Recognition of an exposed loop on a HEPN domain protein

An exposed loop is an awkward thing to grip. On this HEPN domain protein from the Terrabacteria group, the site combines a loop rich in valine and proline with helices bearing aromatic and basic side chains. A binder must cover nonpolar surface while accommodating backbone groups and charges that water would otherwise satisfy. All structures and binding effects described here are computed, not measured, and may be mistaken.

The target sequence is: MGEQYRGFLYAAYKDKLTVEALLPDAETHSESIAFHSQQMAEKVMKEVFVQNAVVPPKTHAVDDLLAAASEKGWVKASSEAVQAAHSLSMHAVVARYAECPDITRGEALQAVAHANVIADMVGASGYDVVRIESDIHLLRQEGDASKPDSDSDPKGSCGV

The starting design, a minibinder of 63 residues, is: PSEAERKKLLEQLDQLVESFEAIMEMYSEPAAYYGEEAEEAADAEYFMIFMYILNRLLKALNQ

Here is the predicted structure of the unmutated complex.
Amino acid sequence: MGEQYRGFLYAAYKDKLTVEALLPDAETHSESIAFHSQQMAEKVMKEVFVQNAVVPPKTHAVDDLLAAASEKGWVKASSEAVQAAHSLSMHAVVARYAECPDITRGEALQAVAHANVIADMVGASGYDVVRIESDIHLLRQEGDASKPDSDSDPKGSCGV
Amino acid sequence: PSEAERKKLLEQLDQLVESFEAIMEMYSEPAAYYGEEAEEAADAEYFMIFMYILNRLLKALNQ
Repeated sequence: MGEQYRGFLYAAYKDKLTVEALLPDAETHSESIAFHSQQMAEKVMKEVFVQNAVVPPKTHAVDDLLAAASEKGWVKASSEAVQAAHSLSMHAVVARYAECPDITRGEALQAVAHANVIADMVGASGYDVVRIESDIHLLRQEGDASKPDSDSDPKGSCGV
Repeated sequence: PSEAERKKLLEQLDQLVESFEAIMEMYSEPAAYYGEEAEEAADAEYFMIFMYILNRLLKALNQ
């Protein structure tokens, strides 16, 4: 049989590249960034199953994958990783909740950070992983190089 | 492989078959409910995953 199995880690690498390509304009691409960050984490988790000789369950829920892998003792999930998995799983559900509001740039960057929490936890458990190179400073450009003293201006208005 | 290693590999083979059977025995409706319109392609991908793991286990048993 010709070798065509590329594995979930290869697919996760493609998600990583997609997020990295979109990050310079994260406000415009916020939903795609969150989606592909969730996809990367999902595939990193599914590769853990493959490495343990188990066909992964058909789910997009990163928290379910983490719980199953942790129960088997394949990974050691910190509370930070559990929280990241819960947050990422909400991004996978968005399509079912059609009234969900638009994702902010901040929420997209949080999804990137949470995907990296999952990847780092899996890597610390002894598996090969990928992670997103997310330099938030480069994403905003060097516009803040002037070091504004804006700590005296709390943005406290809460419309929505 | 040692007798203990062989026993572990056979247990992994049982787990592999069980996990694949669970995937193939999902009698719930197609993934279209979850927005996965390429259910046929997903099944082919899961068969490729199964074959990959199976071949790895058989190679280890034949060592």

The binder's first and third helices meet the target loop from Ala53 to Lys58, and the third also reaches the target's Tyr5, Phe8 and Val50. Every mutation is in the binder, and each mutant is made from and compared with the best design so far.

The first mutant combines Met26→Phe, Tyr34→Phe, Glu39→Leu and Arg56→Leu. Met26 rests against target Lys58, Arg56 grazes target Val50 and Gln51, and the other two have no steady partner. The predicted effect is impaired binding. No dependable complex emerges, so the contacts cannot show which substitution is responsible.

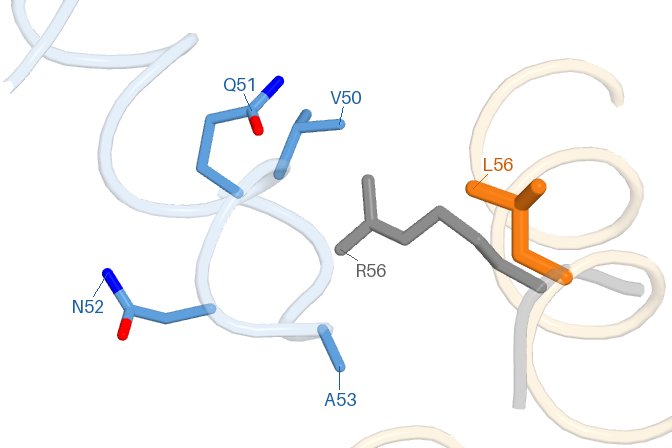
Arg56→Leu near target Val50, Gln51, Asn52 and Ala53, with the old side chain in gray, the new one in orange and target residues in blue. Here and below, any dashes link polar atoms that lie close in one sampled model; the text counts only contacts that most of the models share.

Leu16→Phe, Ser19→Asn, Ile49→Met and Phe50→Asp come next. Leu16 skims target Ala53 and Val55, while Ser19 lies against target Val54 and Val55 and hydrogen-bonds to the latter's backbone. Ile49 meets target Tyr5 and Phe8, and Phe50 meets Val55. The predicted result is that binding deteriorates sharply. The binder's placement becomes uncertain; a carboxylate beside valine is one plausible cause among several.

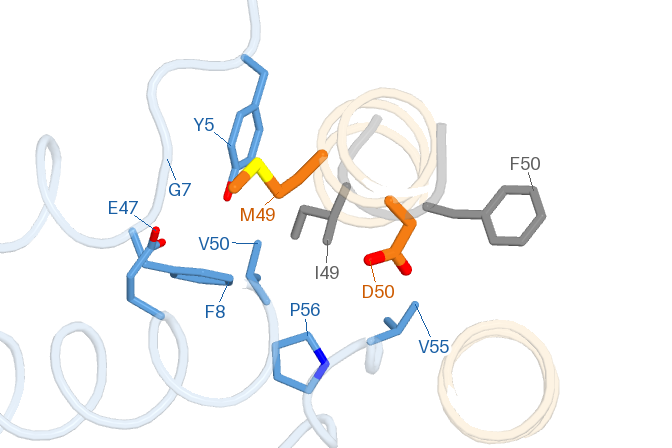
Ile49→Met and Phe50→Asp, with target residues including Tyr5, Phe8, Val50 and Val55.

Glu25→Lys reverses a charge in the first helix, at a position with no lasting target contact. Modelled in complex, this mutant seems no different as a binder. The lysine also finds no partner, which probably explains the indifference.

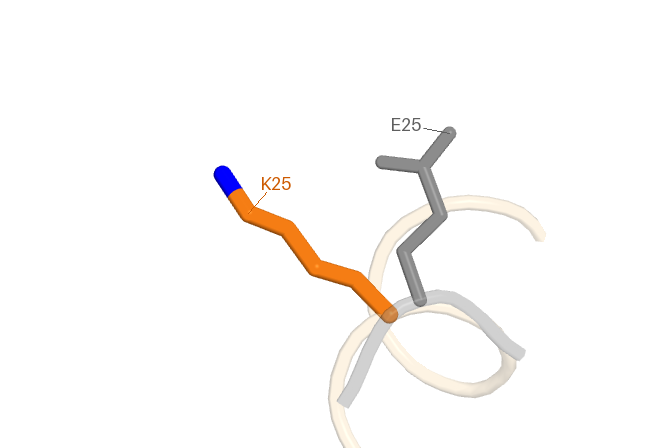
Glu25→Lys, with no target residue near enough to be drawn.

Glu39→Lys is paired with Ile53→Met. Glu39 is free of the target, whereas Ile53 sits against target Val50 and Ala53. The computed effect on binding is negligible. Lys39 stays free, and methionine keeps the old contacts while reaching target Val54 and Val55. Elsewhere, contacts both form and lapse, with binder Phe50 leaving Val55, so the gains may simply offset the losses.

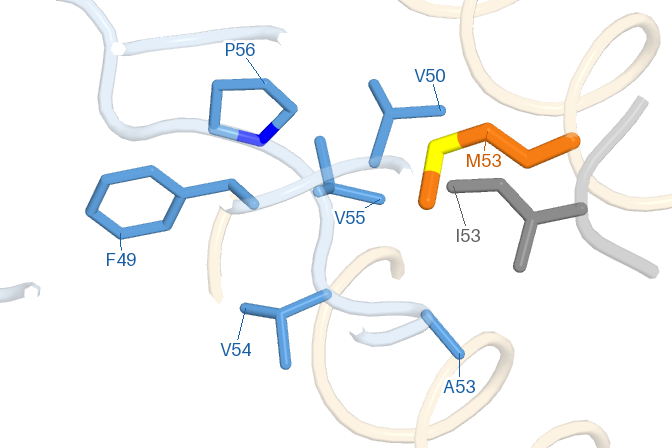
Ile53→Met among target residues including Val50, Ala53, Val54 and Val55.

Leu16→Asn and Leu57→Tyr replace two leucines near target Ala53, the first touching it lightly and the second more fully. Binding is predicted to fall steeply. The model settles on no reliable arrangement. Asparagine may disturb nonpolar packing between the binder's helices, or tyrosine may be too large for its place.

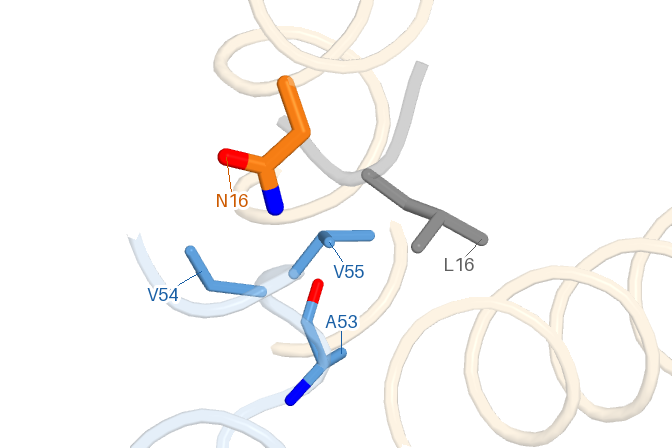
Leu16→Asn beside target Ala53, Val54 and Val55.

Another mutant carries Leu16→Gln, Ile23→Ser, Glu45→Leu and Phe50→Tyr. Leu16 and Phe50 border target Val55, Ile23 leans on target Pro57 and Lys58, and Glu45 brushes target Phe8. In the model, this is a much weaker binder, without a trustworthy position on the target. Added polarity around the loop's nonpolar side chains could be the cause, though no single mutation can be blamed.

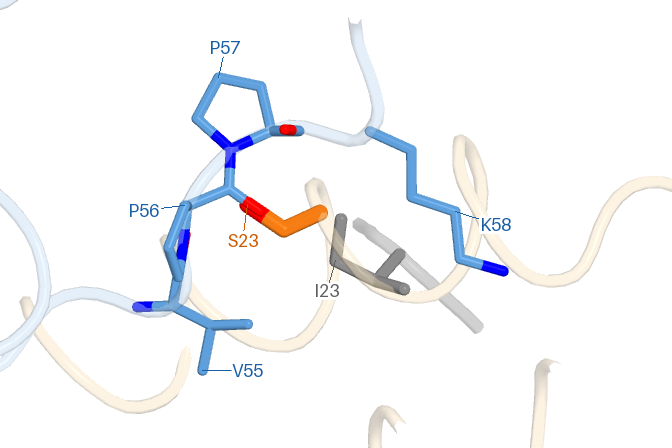
Ile23→Ser beside target Val55, Pro56, Pro57 and Lys58.

Ser19→Val, Phe20→Met, Tyr52→Phe and Arg56→His are tried together. Ser19 and Phe20 both meet target Val55, Tyr52 lies against target Tyr5 and Val50, and Arg56 lightly contacts Val50 and Gln51. A severe impairment is predicted. The complex is too uncertain to inspect, but valine has no hydroxyl with which to continue serine's hydrogen bonding, and that may contribute.

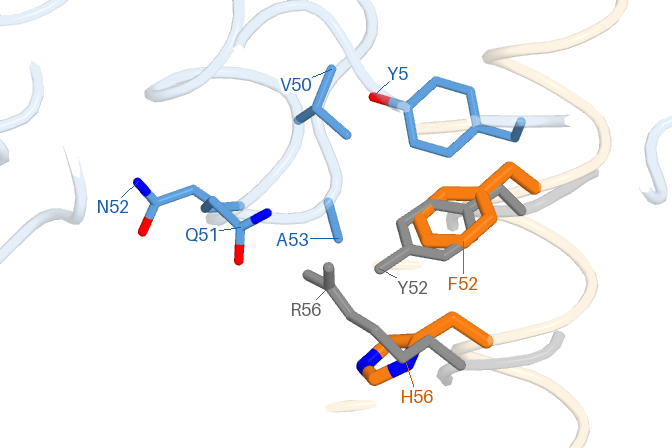
Tyr52→Phe and Arg56→His, with target residues including Tyr5, Val50 and Gln51.

Leu16→Met and Tyr52→Met put flexible side chains at the edge of target Ala53 and Val55 and against target Tyr5 and Val50, respectively. Predicted binding deteriorates greatly, and no credible docking remains. Methionine is nonpolar too, so shape may matter at one or both positions.

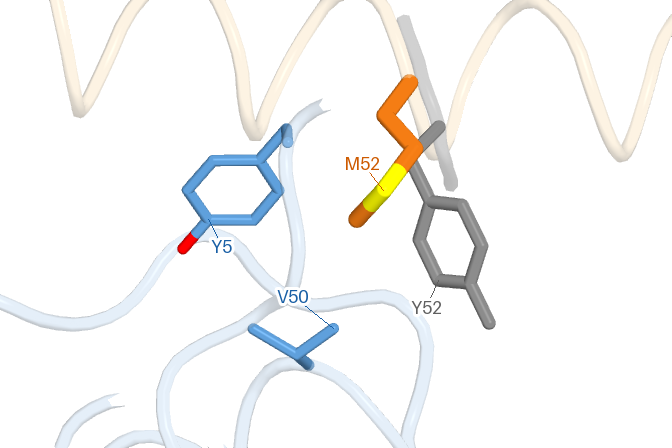
Tyr52→Met beside target Tyr5 and Val50.

Glu36→Asp shortens an acidic side chain in the third helix that has no steady hold on the target. The modelled mutant appears to bind about as well as before. Aspartate keeps the charge and likewise stays clear of the interface, so little change is to be expected.

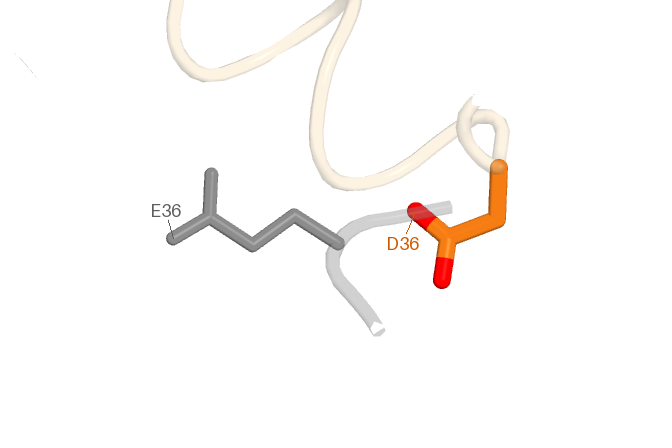
Glu36→Asp, with no target residue within drawing range.

Phe50→Pro alters a residue of the third helix that touches target Val55. The computed consequence is a large loss of binding. The binder no longer has a well-defined placement. Proline removes the aromatic ring and also the backbone NH that a helix needs, so the damage may lie in the fold as much as in the contact.

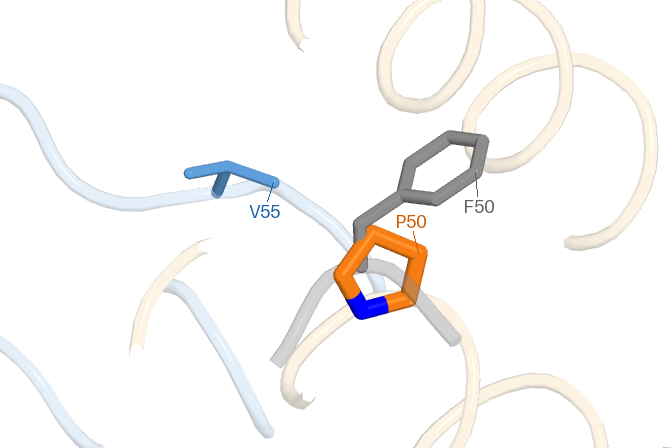
Phe50→Pro beside target Val55.

Ile49→Arg changes the residue lying against target Tyr5 and Phe8. Binding is expected to deteriorate drastically, and the model offers no convincing complex. Since this mutation stands alone, it suggests that the aromatic patch accommodates a compact hydrocarbon far better than a long, charged side chain that is costly to strip of water.

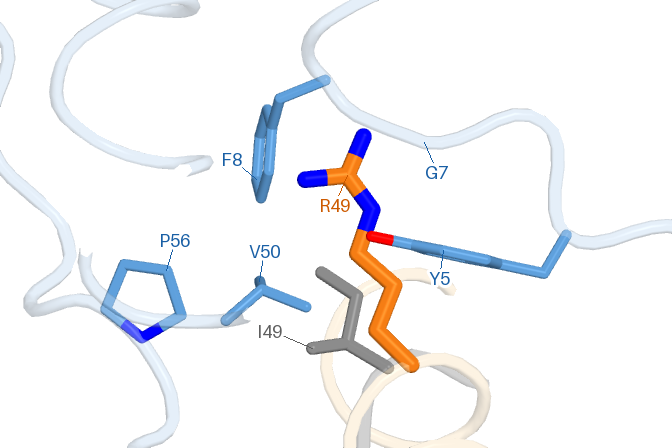
Ile49→Arg, with target residues including Tyr5, Phe8 and Val50.

Leu16→Met returns, now with Ile23→Asp. The leucine skirts target Ala53 and Val55, and the isoleucine contacts target Pro57 and Lys58. The computed mutant is a far weaker binder, with no secure orientation. Aspartate might be poorly solvated against the loop. However, every mutant that replaces Leu16 fares very badly, which casts suspicion on that position even though it is never changed alone.

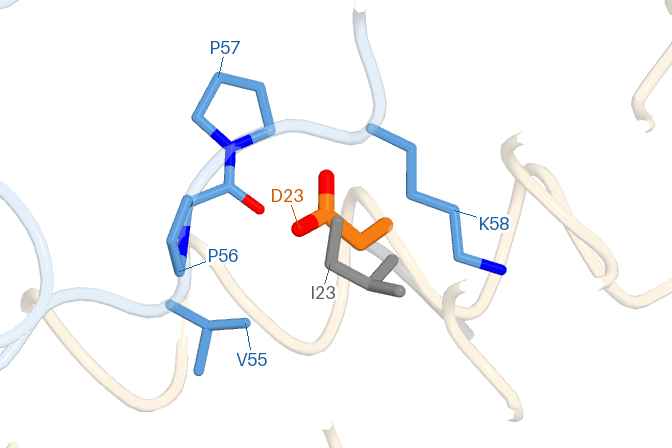
Ile23→Asp near target Val55, Pro56, Pro57 and Lys58.

Phe20→Tyr and Met26→Gln add polar groups to residues that touch target Val55 and Lys58, respectively. Binding is predicted to improve, and this becomes the best design so far. Tyr20 preserves the ring's contact with Val55, Gln26 only grazes Lys58, and binder Ile23 now reaches Val55 too. The loop may be seated more comfortably, but these small shifts neither explain the gain clearly nor assign it to one mutation.

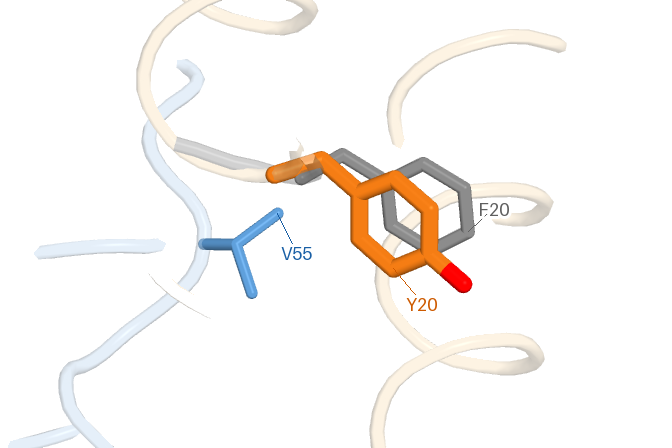
Phe20→Tyr beside target Val55.

Onto that design go Lys7→Glu, Pro30→Glu, Glu39→Gln and Met48→Glu. Of the old residues, only Met48 has a steady contact, with target Glu3. The prediction is that binding improves, and all four are carried forward. Glu30, in the second helix, hydrogen-bonds to target His60 and forms a salt bridge with target Arg96. Gln39 brushes target Lys58, Glu48 brushes target Tyr5, and Glu7 has no partner. Binder Ile23 leaves target Pro57, but it and Gln26 gain backbone-mediated hydrogen bonds with Lys58. An acid facing this basic patch is an attractive explanation, although the mutant does not isolate it.

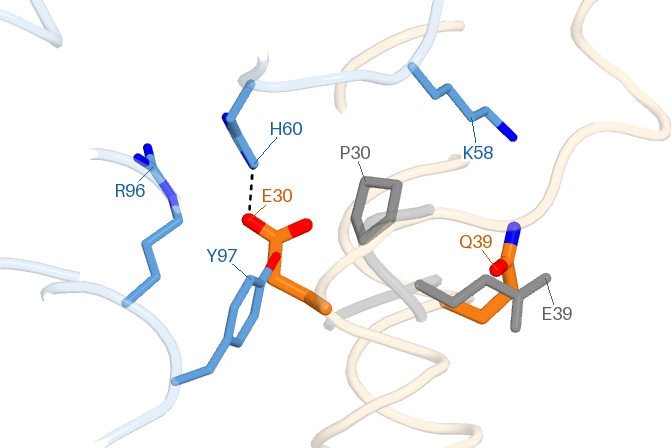
Pro30→Glu and Glu39→Gln, with target Lys58, His60, Arg96 and Tyr97.

Ile23→Ala trims a residue that now touches target Val55 and hydrogen-bonds through its backbone to target Lys58. Modelled with the target, the mutant is seemingly a stronger binder, and it takes over as the best design so far. Alanine retains the hydrogen bond and gives up the Val55 contact, as does binder Phe50, while Gln26 comes to rest on target Pro57. A small, helix-favoring side chain may let the loop settle closer. The earlier serine and aspartate here came with Leu16 mutations, so they say little about size alone.

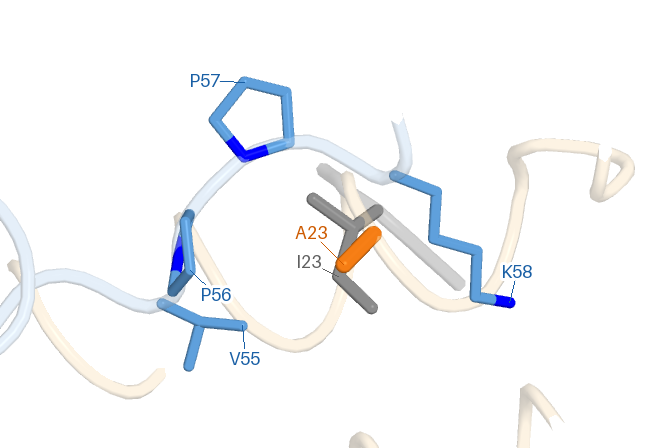
Ile23→Ala beside target Val55, Pro56, Pro57 and Lys58.

Glu30→Arg reverses the charge of the residue that touches and hydrogen-bonds to target His60. The predicted effect is weaker binding, so glutamate stays. Arginine lies against His60 and Arg96 of the target but loses the hydrogen bond and brings two positive charges together. The binder's Ala23 bond to target Lys58 and its Ile49 contact with target Tyr5 also disappear. Repulsion plausibly unsettles the interface, supporting a role for the acid.

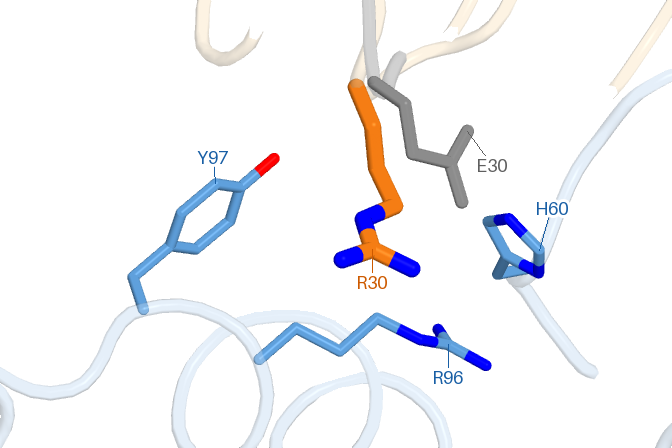
Glu30→Arg near target His60, Arg96 and Tyr97.

Tyr34→Phe is combined with Ala41→Ile. Tyr34 by now rests on target Tyr97, while Ala41 has no steady partner. Predicted binding holds steady, and neither mutation is adopted. Neither new residue maintains a target contact, which suggests that the meeting of the two tyrosines contributes little.

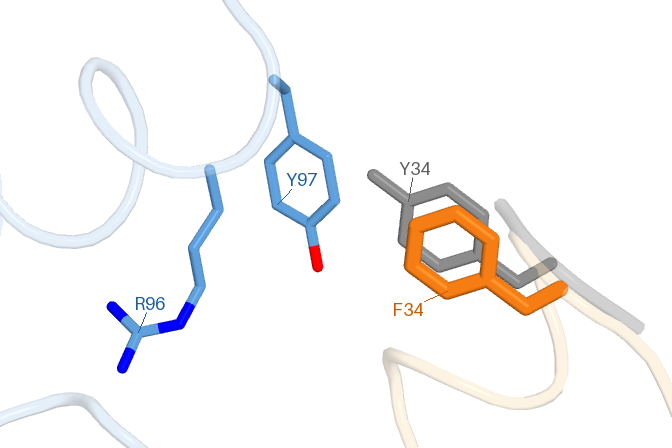
Tyr34→Phe near target Arg96 and Tyr97.

Ala41→Ile is also tried with Leu54→Met, both at third-helix positions without persistent target contacts. In the modelled complex, the mutant seems neither stronger nor weaker, and it is set aside. Binder Phe50 regains target Val55, but the new side chains stay off the target, probably leaving their nonpolar surface nothing to add.

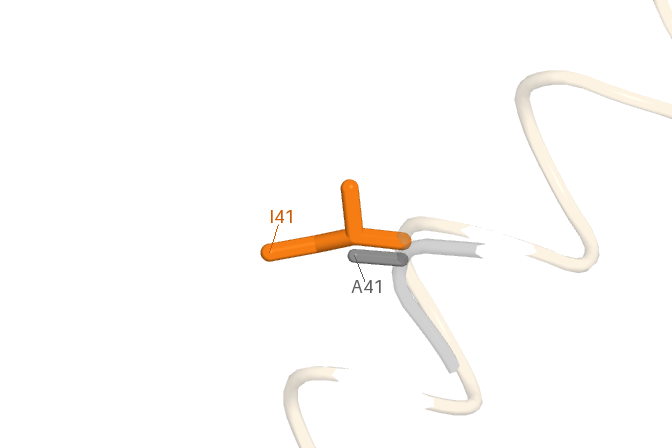
Ala41→Ile, with no target residue close enough to appear.

The best design overall is the one completed by Ile23→Ala, which also carries Lys7→Glu, Phe20→Tyr, Met26→Gln, Pro30→Glu, Glu39→Gln and Met48→Glu. It is predicted to bind far better than the starting design, and its interface is modelled with confidence.

Its sequence is: PSEAEREKLLEQLDQLVESYEAAMEQYSEEAAYYGEEAQEAADAEYFEIFMYILNRLLKALNQ

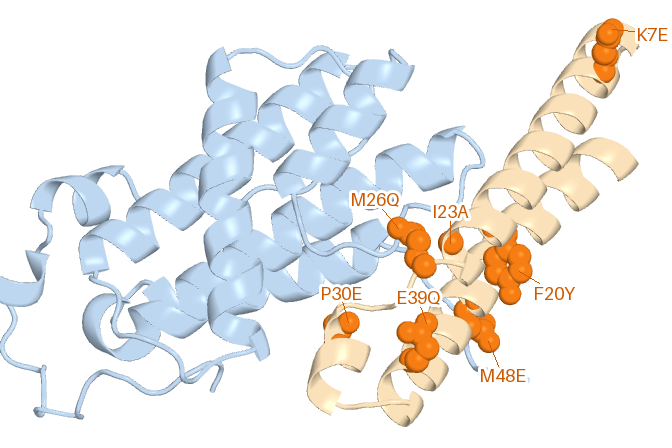
The whole final complex, with the target in pale blue, the binder in pale orange and side chains that differ from the start as orange spheres.

The predictions favor a binder that covers the target's nonpolar surface and supplies polar partners beside it. Binder Ser19, Tyr20, Ile53 and Leu57 enclose the target's Ala53 to Val55, with the serine also bonding to the backbone. Binder Ile49 and Tyr52 offer a branched hydrocarbon and an aromatic ring to the patch formed by target Tyr5, Phe8 and Val50. Binder Tyr46 spans the loop from Val55 to Lys58, and Asp43 forms a salt bridge with that lysine, though neither is tested by mutation.

Around target Pro57 and Lys58, the models prefer a small alanine at binder position 23, with Gln26 nearby sharing in the hydrogen bonding. At position 30 they favor an acid facing target His60 and Arg96, although only the contact with the histidine persists in the final model. They disfavor arginine at binder positions 30 and 49 and proline at position 50, and they counsel keeping Leu16 and, more tentatively, Ser19 and Tyr52, whose replacements occur only in combinations. Substitutions that stay clear of the target offer little predicted benefit on their own.